# Mutations in a minibinder against a tRNA methyltransferase

The starting design was a 94-residue helical minibinder, modelled with its second helix lying across helices and strands of the TACK group tRNA(Phe) 7-((3-amino-3-carboxypropyl)-4-demethylwyosine(37)-N(4))-methyltransferase.

Target: MTEFREKWEKRKISFYKRMEKDIVSGYFDKEMIPVIKTLFKLKDAYPTSSCSGRILILASRVPWRKRNVKIMFKFHEINEQVRQDILEKVLALEDENLWLFVQPPIIHVSCYNVDTAIKLVKVARNTGFKESKIFMDSPMGSHLELKGKVLLIVPIRLEKTFLFEKEKLKLVFDEASRILEDFKVKISKLQNEIEKALETKLFETDMKFEK

Starting design: GKELERLVKEFQKLRAQLYQAIKDKDNKKAMKLFSQLLDVFIQLEDMYVYVYIPYRTMDPDKTEIPYEDMKKIFDEILAQFAEALRRHKEALAQ

The two are predicted to dock like this:
């Protein structure tokens, strides 16, 4: 129906304006800007939220049960000074159980129809976003999550006992940071494959957002 | 919360009024009511898809309503909207 398309397009424009505002204010995840701009070029899709990936410090005895998790710290990138400061803050926490969790990149997308959503999930899975899925299909759109795999979850304190001395915990943070850098490669690969899909007409281009 | 309850109540009210307008064969009233129902459905979908799901995914310790409960509410709303759309299209074709 024309009314459905008009309302869907209005939402897309609204999210585009929100993205522009968040970029200017510095709130937008700068690592995601190129792929998000590319996604707006799709005639039948637009992104609604995104994150390039994060290191999380979680307080929980059962970190696989989301209700029992408290997020103590979140980090996107860590230079050496930030790593030292974070190590001191983590070691000062009094929570009995702490876990380090590397959250993969995530993009939420609204597609006008399920056919576009299926194609986009397939493209994303082929670039390393292996946990991508459609989570809701409605008359107002097919809503999907483009998501990488969780590659690192490790206990750092159990029952009041830290499992790593400070120098060893630093090595765990270094590995977590390396994983975040690998996620940047996957995000770039996703952008490139979507651009190729636009060139080959797998997806139609929205001329309003081509630039 | 209270905003979710308000929107669900408004959705059910508009849905009932639409079905009565269809039964009465009042196509002009049915078209107006369906447009209003669609606007409320969009607000509900915005709460779930654009606010709740990203928040649960990225900040799960700050979501007050369990996922299973939210999913149950929205599965029902989605089914009801799909049926309302089907009946509306059928009525307009006649």
């Amino acid at each position: 129906m024309t009314e459905f398309r008009e309302k869907w397009e209005k939402r897309k424009i609204s999210f585009y304006k929100r993205m522009e505002k968040d970029i200017v204010s510095g709130y937008f995840d700068k690592e995601m800007i190129p792929v998000i701009k590319t996604l707006f070029k799709l005639k039948d899709a637009y992104p609604t939220s995104s994150c390039s990936g994060r290191i999380l410090i979680l307080a929980s005895r059962v970190p696989w049960r989301k209700r029992n998790v408290k997020i103590m710290f979140k980090f996107h990138e860590i230079n050496e000074q930030v790593r030292q400061d974070i190590l001191e803050k983590v070691l000062a926490l009094e929570d009995e159980n702490l876990w380090l969790f590397v959250q993969p990149p995530i993009i939420h997308v609204s597609c006008y129809n399920v056919d576009t959503a299926i194609k986009l999930v397939k493209v994303a899975r082929n670039t390393g976003f292996k946990e991508s899925k459609i989570f809701m299909d409605s008359p107002m759109g097919s809503h999907l999550e483009l998501k990488g795999k969780v590659l690192l979850i490790v206990p750092i304190r159990l029952e009041k006992t830290f499992l790593f001395e400070k120098e060893k915990l630093k090595l765990v943070f270094d590995e977590a940071s390396r994983i975040l850098e690998d996620f940047k490669v996957k995000i770039s690969k996703l952008q490139n494959e979507i651009e190729k899909a636009l060139e080959t007409k797998l997806f139609e281009t929205d001329m309003k957002f081509e630039k | 919360g209270k905003e979710l309850e308000r929107l669900v109540k408004e959705f059910q009210k508009l849905r009932a009024q639409l079905y009565q307008a269809i039964k009465d064969k009042d196509n002009k009233k049915a078209m107006k009511l369906f447009s209003q129902l669609l606007d409320v459905f969009i607000q509900l979908e915005d709460m779930y898809v654009y606010v709740y799901i990203p928040y649960r995914t990225m900040d799960p310790d700050k979501t007050e309503i369990p996922y299973e409960d939210m999913k149950k509410i929205f599965d029902e709303i989605l089914a009801q909207f799909a049926e309302a759309l089907r009946r509306h299209k059928e009525a307009l074709a006649q």

The binder's Leu38, Phe41 and Ile42 gathered around target Met140, while its Asp39, Glu45 and Asp46 formed salt bridges with target Lys7 or Arg11. The following loop reached target Ile71 and Lys74, and helix 3 covered target Phe4 and Pro139. All structures and binding changes were computed, not measured in the laboratory. Each candidate was made from the incumbent, the best design so far.

## 1. S35R/L38Y/Y50R

Binder Ser35 hydrogen-bonded to target Glu3, and Leu38 nestled among target Glu3, Phe4, Lys7 and Met140. Binder Tyr50 hydrogen-bonded to target Arg11, Tyr46 and Ser110. The predicted binding outlook was strongly negative. No reliable pose emerged, leaving the cause unresolved.

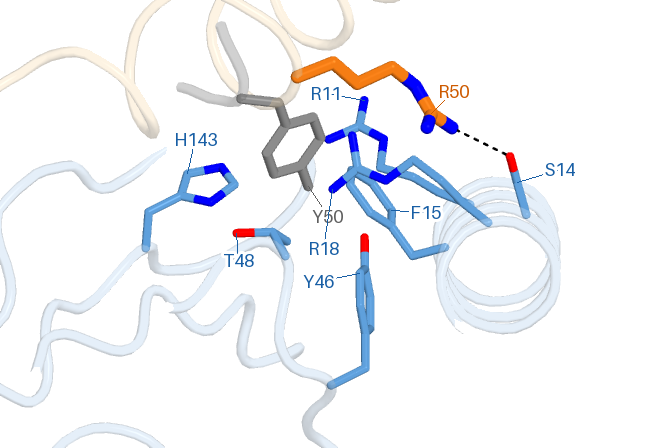
Y50R near target Arg11, Phe15 and Tyr46, with the old side chain gray, the new one orange and target residues blue. Dashes in these pictures mark polar contacts in a single prediction; the text follows the consensus of the predictions, so the two can differ.

## 2. R56E/P60Y/F81M

The binder's Arg56 and Pro60 lay beside target Lys66, and its Phe81 touched target Phe4 and Pro139. Predicted affinity declined sharply from the incumbent. The binder could not be placed confidently; any benefit from removing a like-charge pair was apparently outweighed.

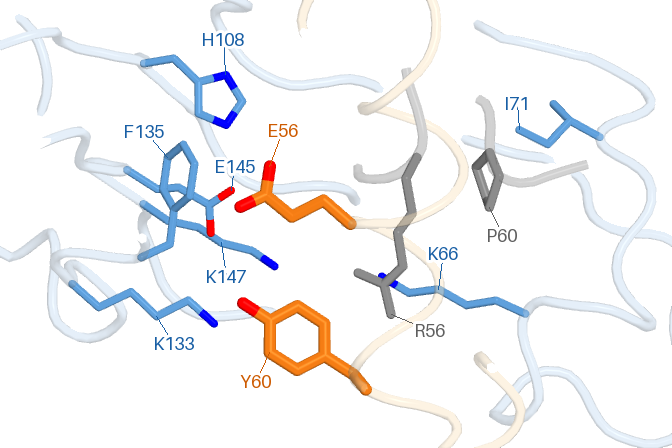
P60Y/R56E laid onto the earlier pose, near target Lys66, Ile71 and Glu145.

## 3. E45K/T57Y/D61L

Binder Glu45 paired with target Arg11, Thr57 hydrogen-bonded to target Glu145, and Asp61 to the backbone of target Ile71. Computed affinity was far lower than the incumbent's. No dependable pose resulted. Lysine may have repelled target Arg11, though that mutation was not isolated.

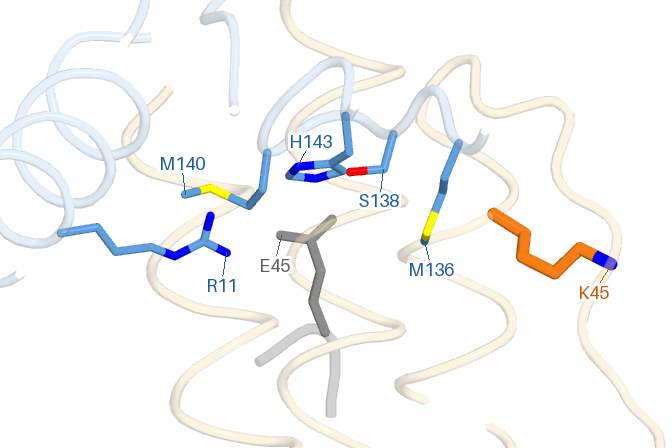
E45K laid onto the earlier pose, near target Arg11, Ser138 and His143.

## 4. M31K/R56Q/M58L

Binder Met31 had no steady contact, Arg56 sat near target Lys66, and Met58 touched target Ser50, Cys51 and Ile106. Modelled engagement improved, and this candidate became the incumbent. Leu58 kept contact with target Cys51 and a backbone hydrogen bond to target Arg54, while Gln56 only grazed target Lys66. Relief of charge repulsion may have contributed.

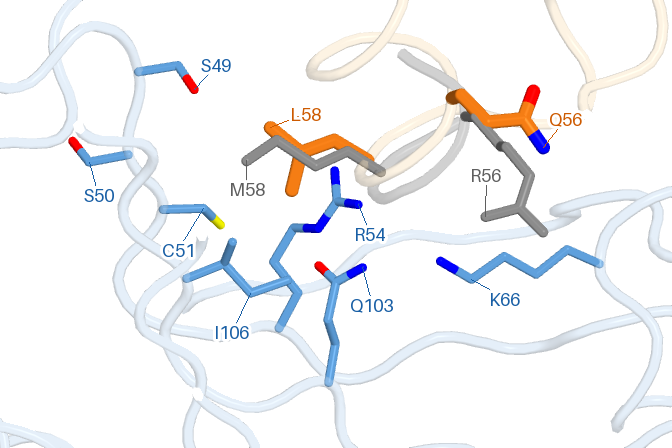
M58L/R56Q near target Cys51, Arg54 and Lys66.

## 5. A16K/I53F

Binder Ala16, in helix 1, had no steady contact; Ile53 rested on target His108 and Phe135. The prediction was that binding went down. Phe53 added contact with target Glu145, but the binder's Tyr50, Pro54 and Thr57 lost contacts, suggesting that the larger ring disturbed its neighbours.

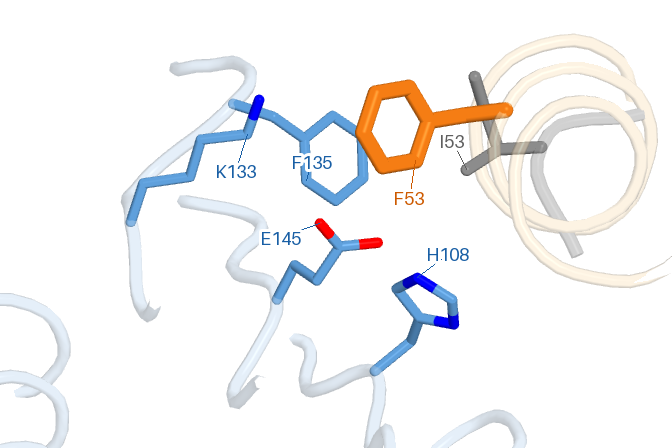
I53F near target His108, Phe135 and Glu145.

## 6. L38T/I53Y/D61S

Binder Leu38 occupied the patch around target Phe4, Ile53 touched target His108 and Phe135, and Asp61 held the backbone of target Ile71. The variant was expected to bind less avidly than the incumbent. Tyr53 hydrogen-bonded to target Lys133 and Glu145, but Thr38 lost target Glu3 and Ser61 made no steady contact. The new bonds apparently did not repay the losses.

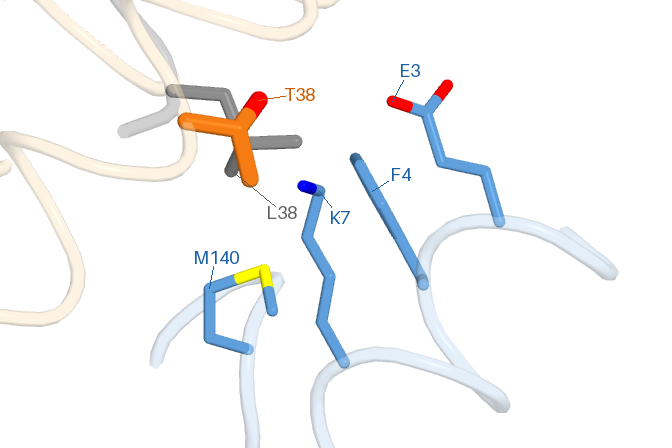
L38T near target Glu3, Phe4, Lys7 and Met140.

## 7. L38F/Y50V/T57D

Binder Leu38 adjoined target Phe4, Tyr50 lay against target Arg11 and Phe15, and Thr57 against target Ile106 and His108. The computed outlook was strongly unfavourable. No trustworthy pose was found. Valine cannot supply tyrosine's side-chain hydrogen bonds, one of several possible causes.

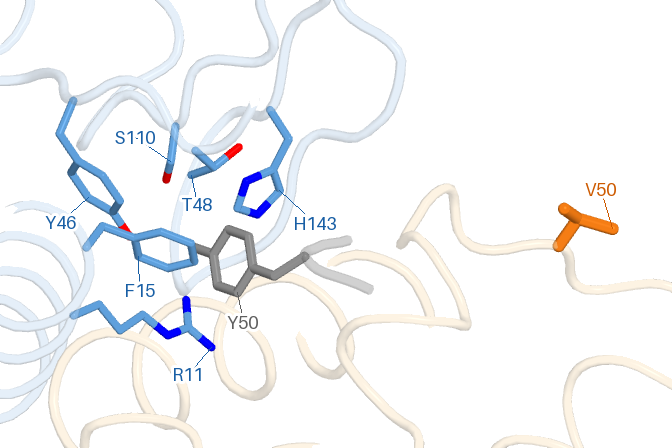
Y50V laid onto the earlier pose, near target Arg11, Tyr46 and Ser110.

## 8. L38T/D61E/K89W

Binder Leu38 spanned target Glu3, Phe4, Lys7 and Met140, Asp61 met target Lys70 and Ile71, and Lys89 brushed target Met1. Predicted affinity showed a large decline. Glu61 preserved the loop contacts, Trp89 found no steady partner, and Thr38 lost target Glu3 and Met140. Threonine was perhaps too small and polar for this patch.

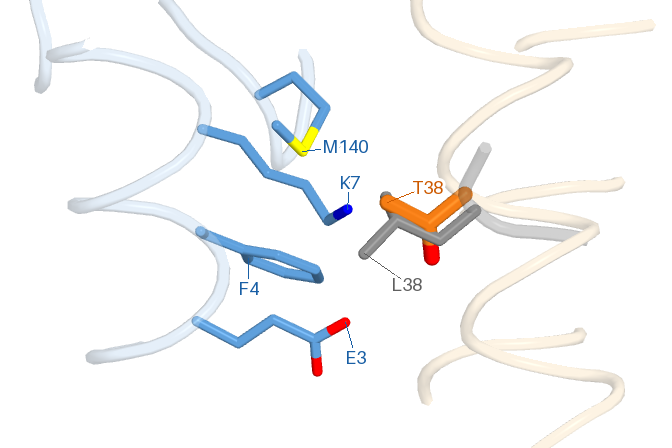
L38T beside target Glu3, Phe4, Lys7 and Met140.

## 9. Y50E/I53F/A82N

Binder Tyr50 hydrogen-bonded to target Arg11, Tyr46 and Ser110, Ile53 touched target His108 and Phe135, and Ala82 had no steady contact. Computed affinity was higher than the incumbent's, and all three mutations were carried forward.

The pose shifted. Glu50 formed a salt bridge with target Arg18, Phe53 settled against target Ser49, Ser50, Ile106 and His108, and Asn82 reached target Pro139. I53F had also appeared in candidate 5, so its value probably depended on the accompanying mutations and where the ring could sit.

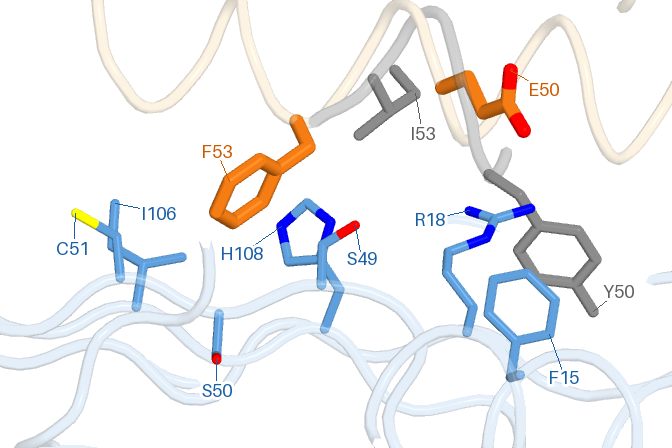
Y50E/I53F near target Arg18, Ser49, Ile106 and His108.

## 10. L38Y/Y48L/E68W

Binder Leu38 still adjoined target Phe4, Tyr48 covered target Phe135 and Met136, and Glu68 paired with target Arg67. Modelled engagement was greatly reduced. The pose was too uncertain to interpret, although tyrosine may have crowded the site that leucine filled.

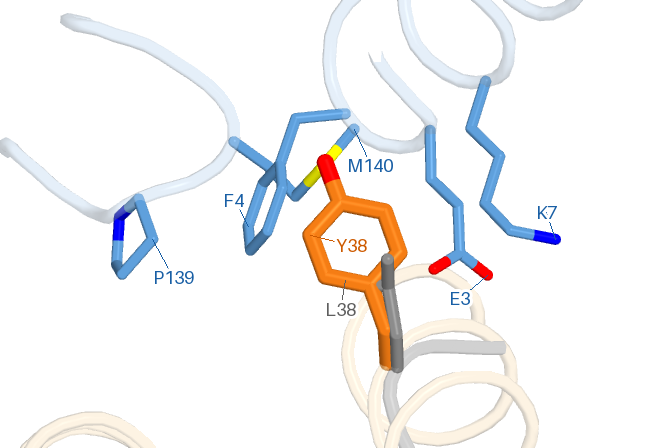
L38Y laid onto the earlier pose, near target Phe4, Lys7 and Met140.

## 11. V49L/P54Y

Binder Val49 touched target His143, while Pro54 by then had no steady contact. Binding was predicted to go up, making this the incumbent. Leu49 reached target Phe135 as well, Tyr54 made no steady contact, and Glu50 lost its bridge to target Arg18. Fuller hydrophobic packing, or removal of a proline from the helix, could explain the gain.

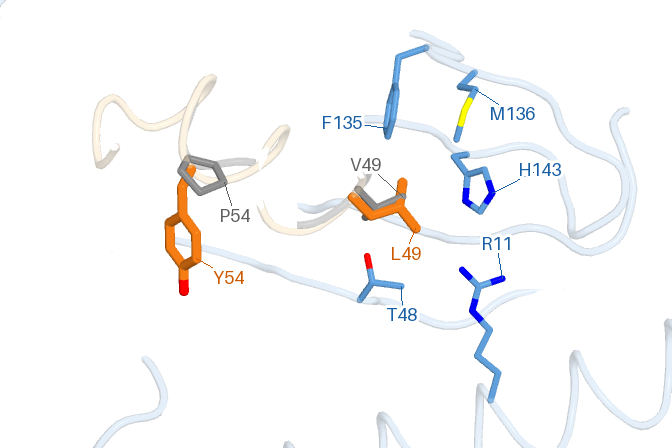
V49L/P54Y near target Phe135 and His143.

## 12. Y52R/Q56E

Binder Tyr52 rested on target His108 and Phe135, and Gln56 hydrogen-bonded to target Lys66. The variant was expected to bind about as well as the incumbent, which was retained. Arg52 formed a salt bridge with target Glu145, and Glu56 with target Lys66 and Lys147. Each also approached a like charge, possibly cancelling the benefit.

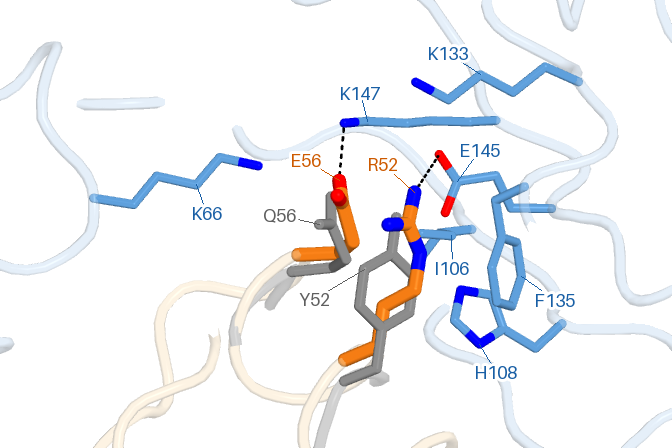
Q56E/Y52R near target Lys66, Lys133, Glu145 and Lys147.

## 13. Y48F/L49I/Q56M

Binder Tyr48 touched target Met136, Leu49 met target Phe135 and His143, and Gln56 bonded to target Lys66. The predicted outlook was neutral, and the incumbent stayed. All three replacements packed against the same partners, with Ile49 adding target Thr48, which suggested that similar packing sufficed.

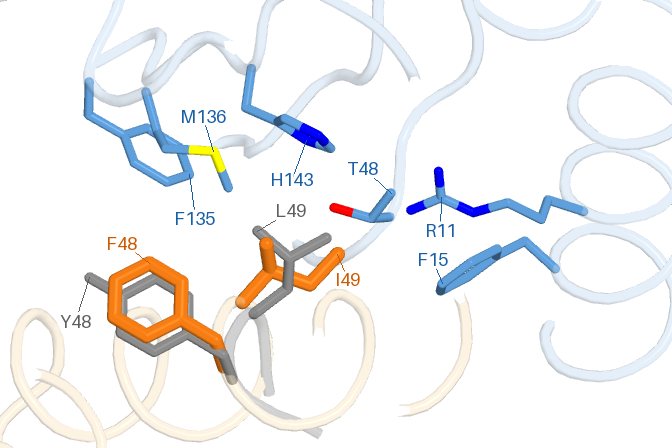
L49I/Y48F near target Thr48, Phe135, Met136 and His143.

## 14. S35Q/I42E

Binder Ser35 hydrogen-bonded to target Glu3, and Ile42 lay against target Lys7, Arg11 and Met140. Predicted affinity declined. Glu42 gained salt bridges to both basic residues, but the binder's Gln35 and Leu38 lacked contact with target Glu3. The cost of partly burying a carboxylate may have exceeded the reward.

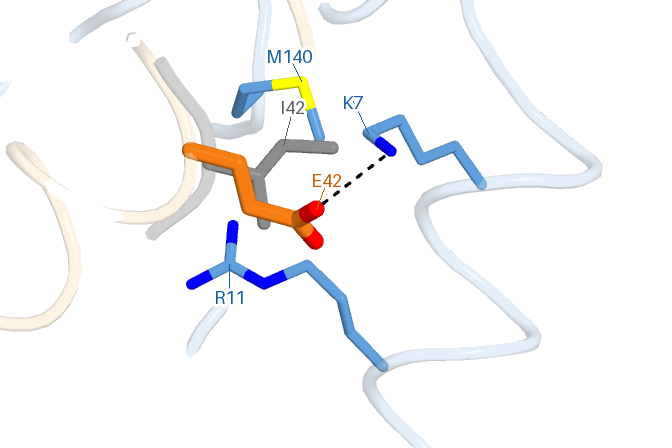
I42E near target Lys7, Arg11 and Met140.

## 15. S35R/Q56R/L85I

Binder Ser35 and Gln56 bonded to target Glu3 and Lys66 respectively, and Leu85 touched target Phe4 and Pro139. Computed affinity was similar to the incumbent's, and nothing was adopted. Ile85 kept the same partners. Arg35 paired with target Glu3 and Arg56 with target Glu145, but nearby target lysines probably offset both attractions.

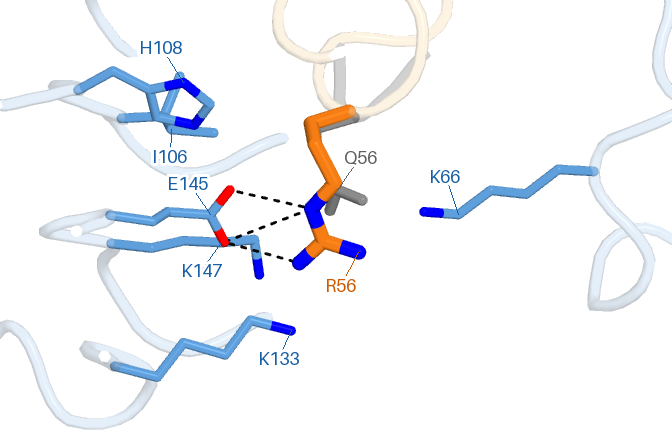
Q56R near target Lys66, Lys133, Glu145 and Lys147.

## 16. F34I/F53T/L78T

Binder Phe34 touched target Phe4, Phe53 filled the site by target Ile106, and Leu78 met target Ser138. Modelled engagement was reduced. Thr78 kept its partner, whereas Ile34 did not. Thr53 hydrogen-bonded to target Ser49 and His108 but lost target Ser50 and Ile106, so diminished aromatic packing was a plausible cause.

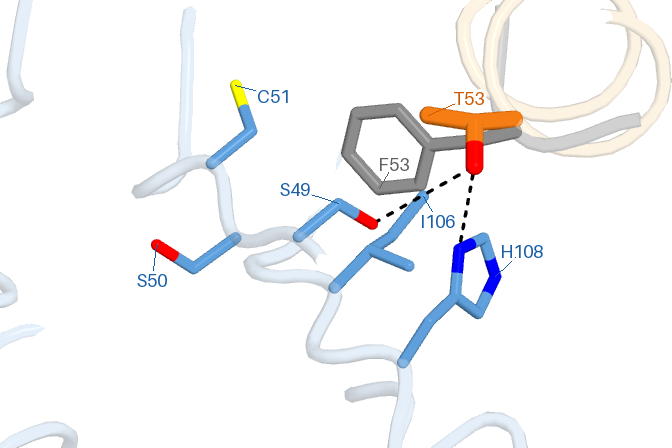
F53T near target Ser49, Ser50, Ile106 and His108.

## 17. S35D/Y55W/F81L

Binder Ser35 bonded to target Glu3, Tyr55 leaned on target Lys66, and Phe81 on target Pro139. Predicted binding was flat, leaving the incumbent in place. Trp55 and Leu81 kept those partners, while Asp35 switched to a salt bridge with target Lys7, apparently an even exchange.

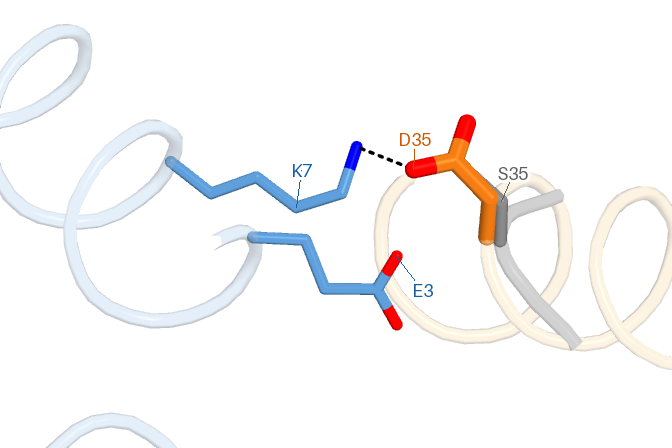
S35D near target Glu3 and Lys7.

## The final design and what the target favours

Candidate 11 was the overall best, carrying M31K/V49L/Y50E/I53F/P54Y/R56Q/M58L/A82N. It was predicted to bind far better than the start, with a confidently modelled interface.

Final design: GKELERLVKEFQKLRAQLYQAIKDKDNKKAKKLFSQLLDVFIQLEDMYLEVYFYYQTLDPDKTEIPYEDMKKIFDEILAQFNEALRRHKEALAQ

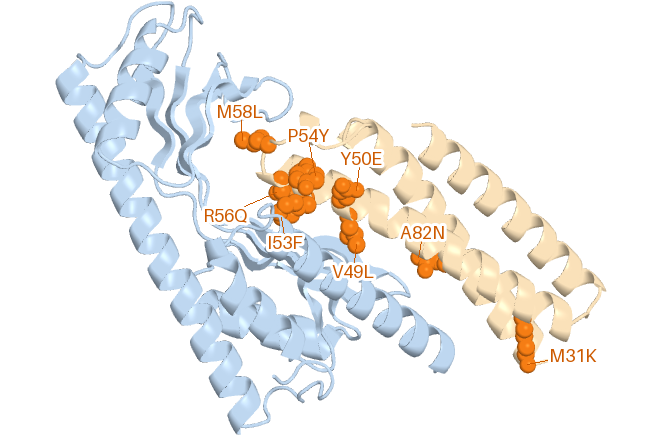
The final complex, with the target pale blue, the binder pale orange and side chains differing from the start as orange spheres.

The predictions favoured hydrophobic side chains at binder positions 34, 38, 41, 42 and 85, around target Phe4 and Met140, bordered by acids at 39, 45 and 46 facing target Lys7 and Arg11. Several of these positions were never varied, so their roles rested on contacts alone. Further along, the preferred binder had leucine or isoleucine at 49 against target Phe135 and His143 and, in the shifted pose, phenylalanine at 53 against target Ile106 and His108. Its loop placed Leu58 by target Leu56, Ile71 and Phe101, and Asp59 by target Arg54 and Lys74.

The predictions argued against replacing binder Leu38 with threonine or an aromatic residue, charging position 42, reversing the charge at 45 or shrinking Phe53, although none of these was tested alone. Binder positions 35 and 56 tolerated several side chains in the final design, but new salt bridges to those mixed-charge parts of the target brought no predicted gain.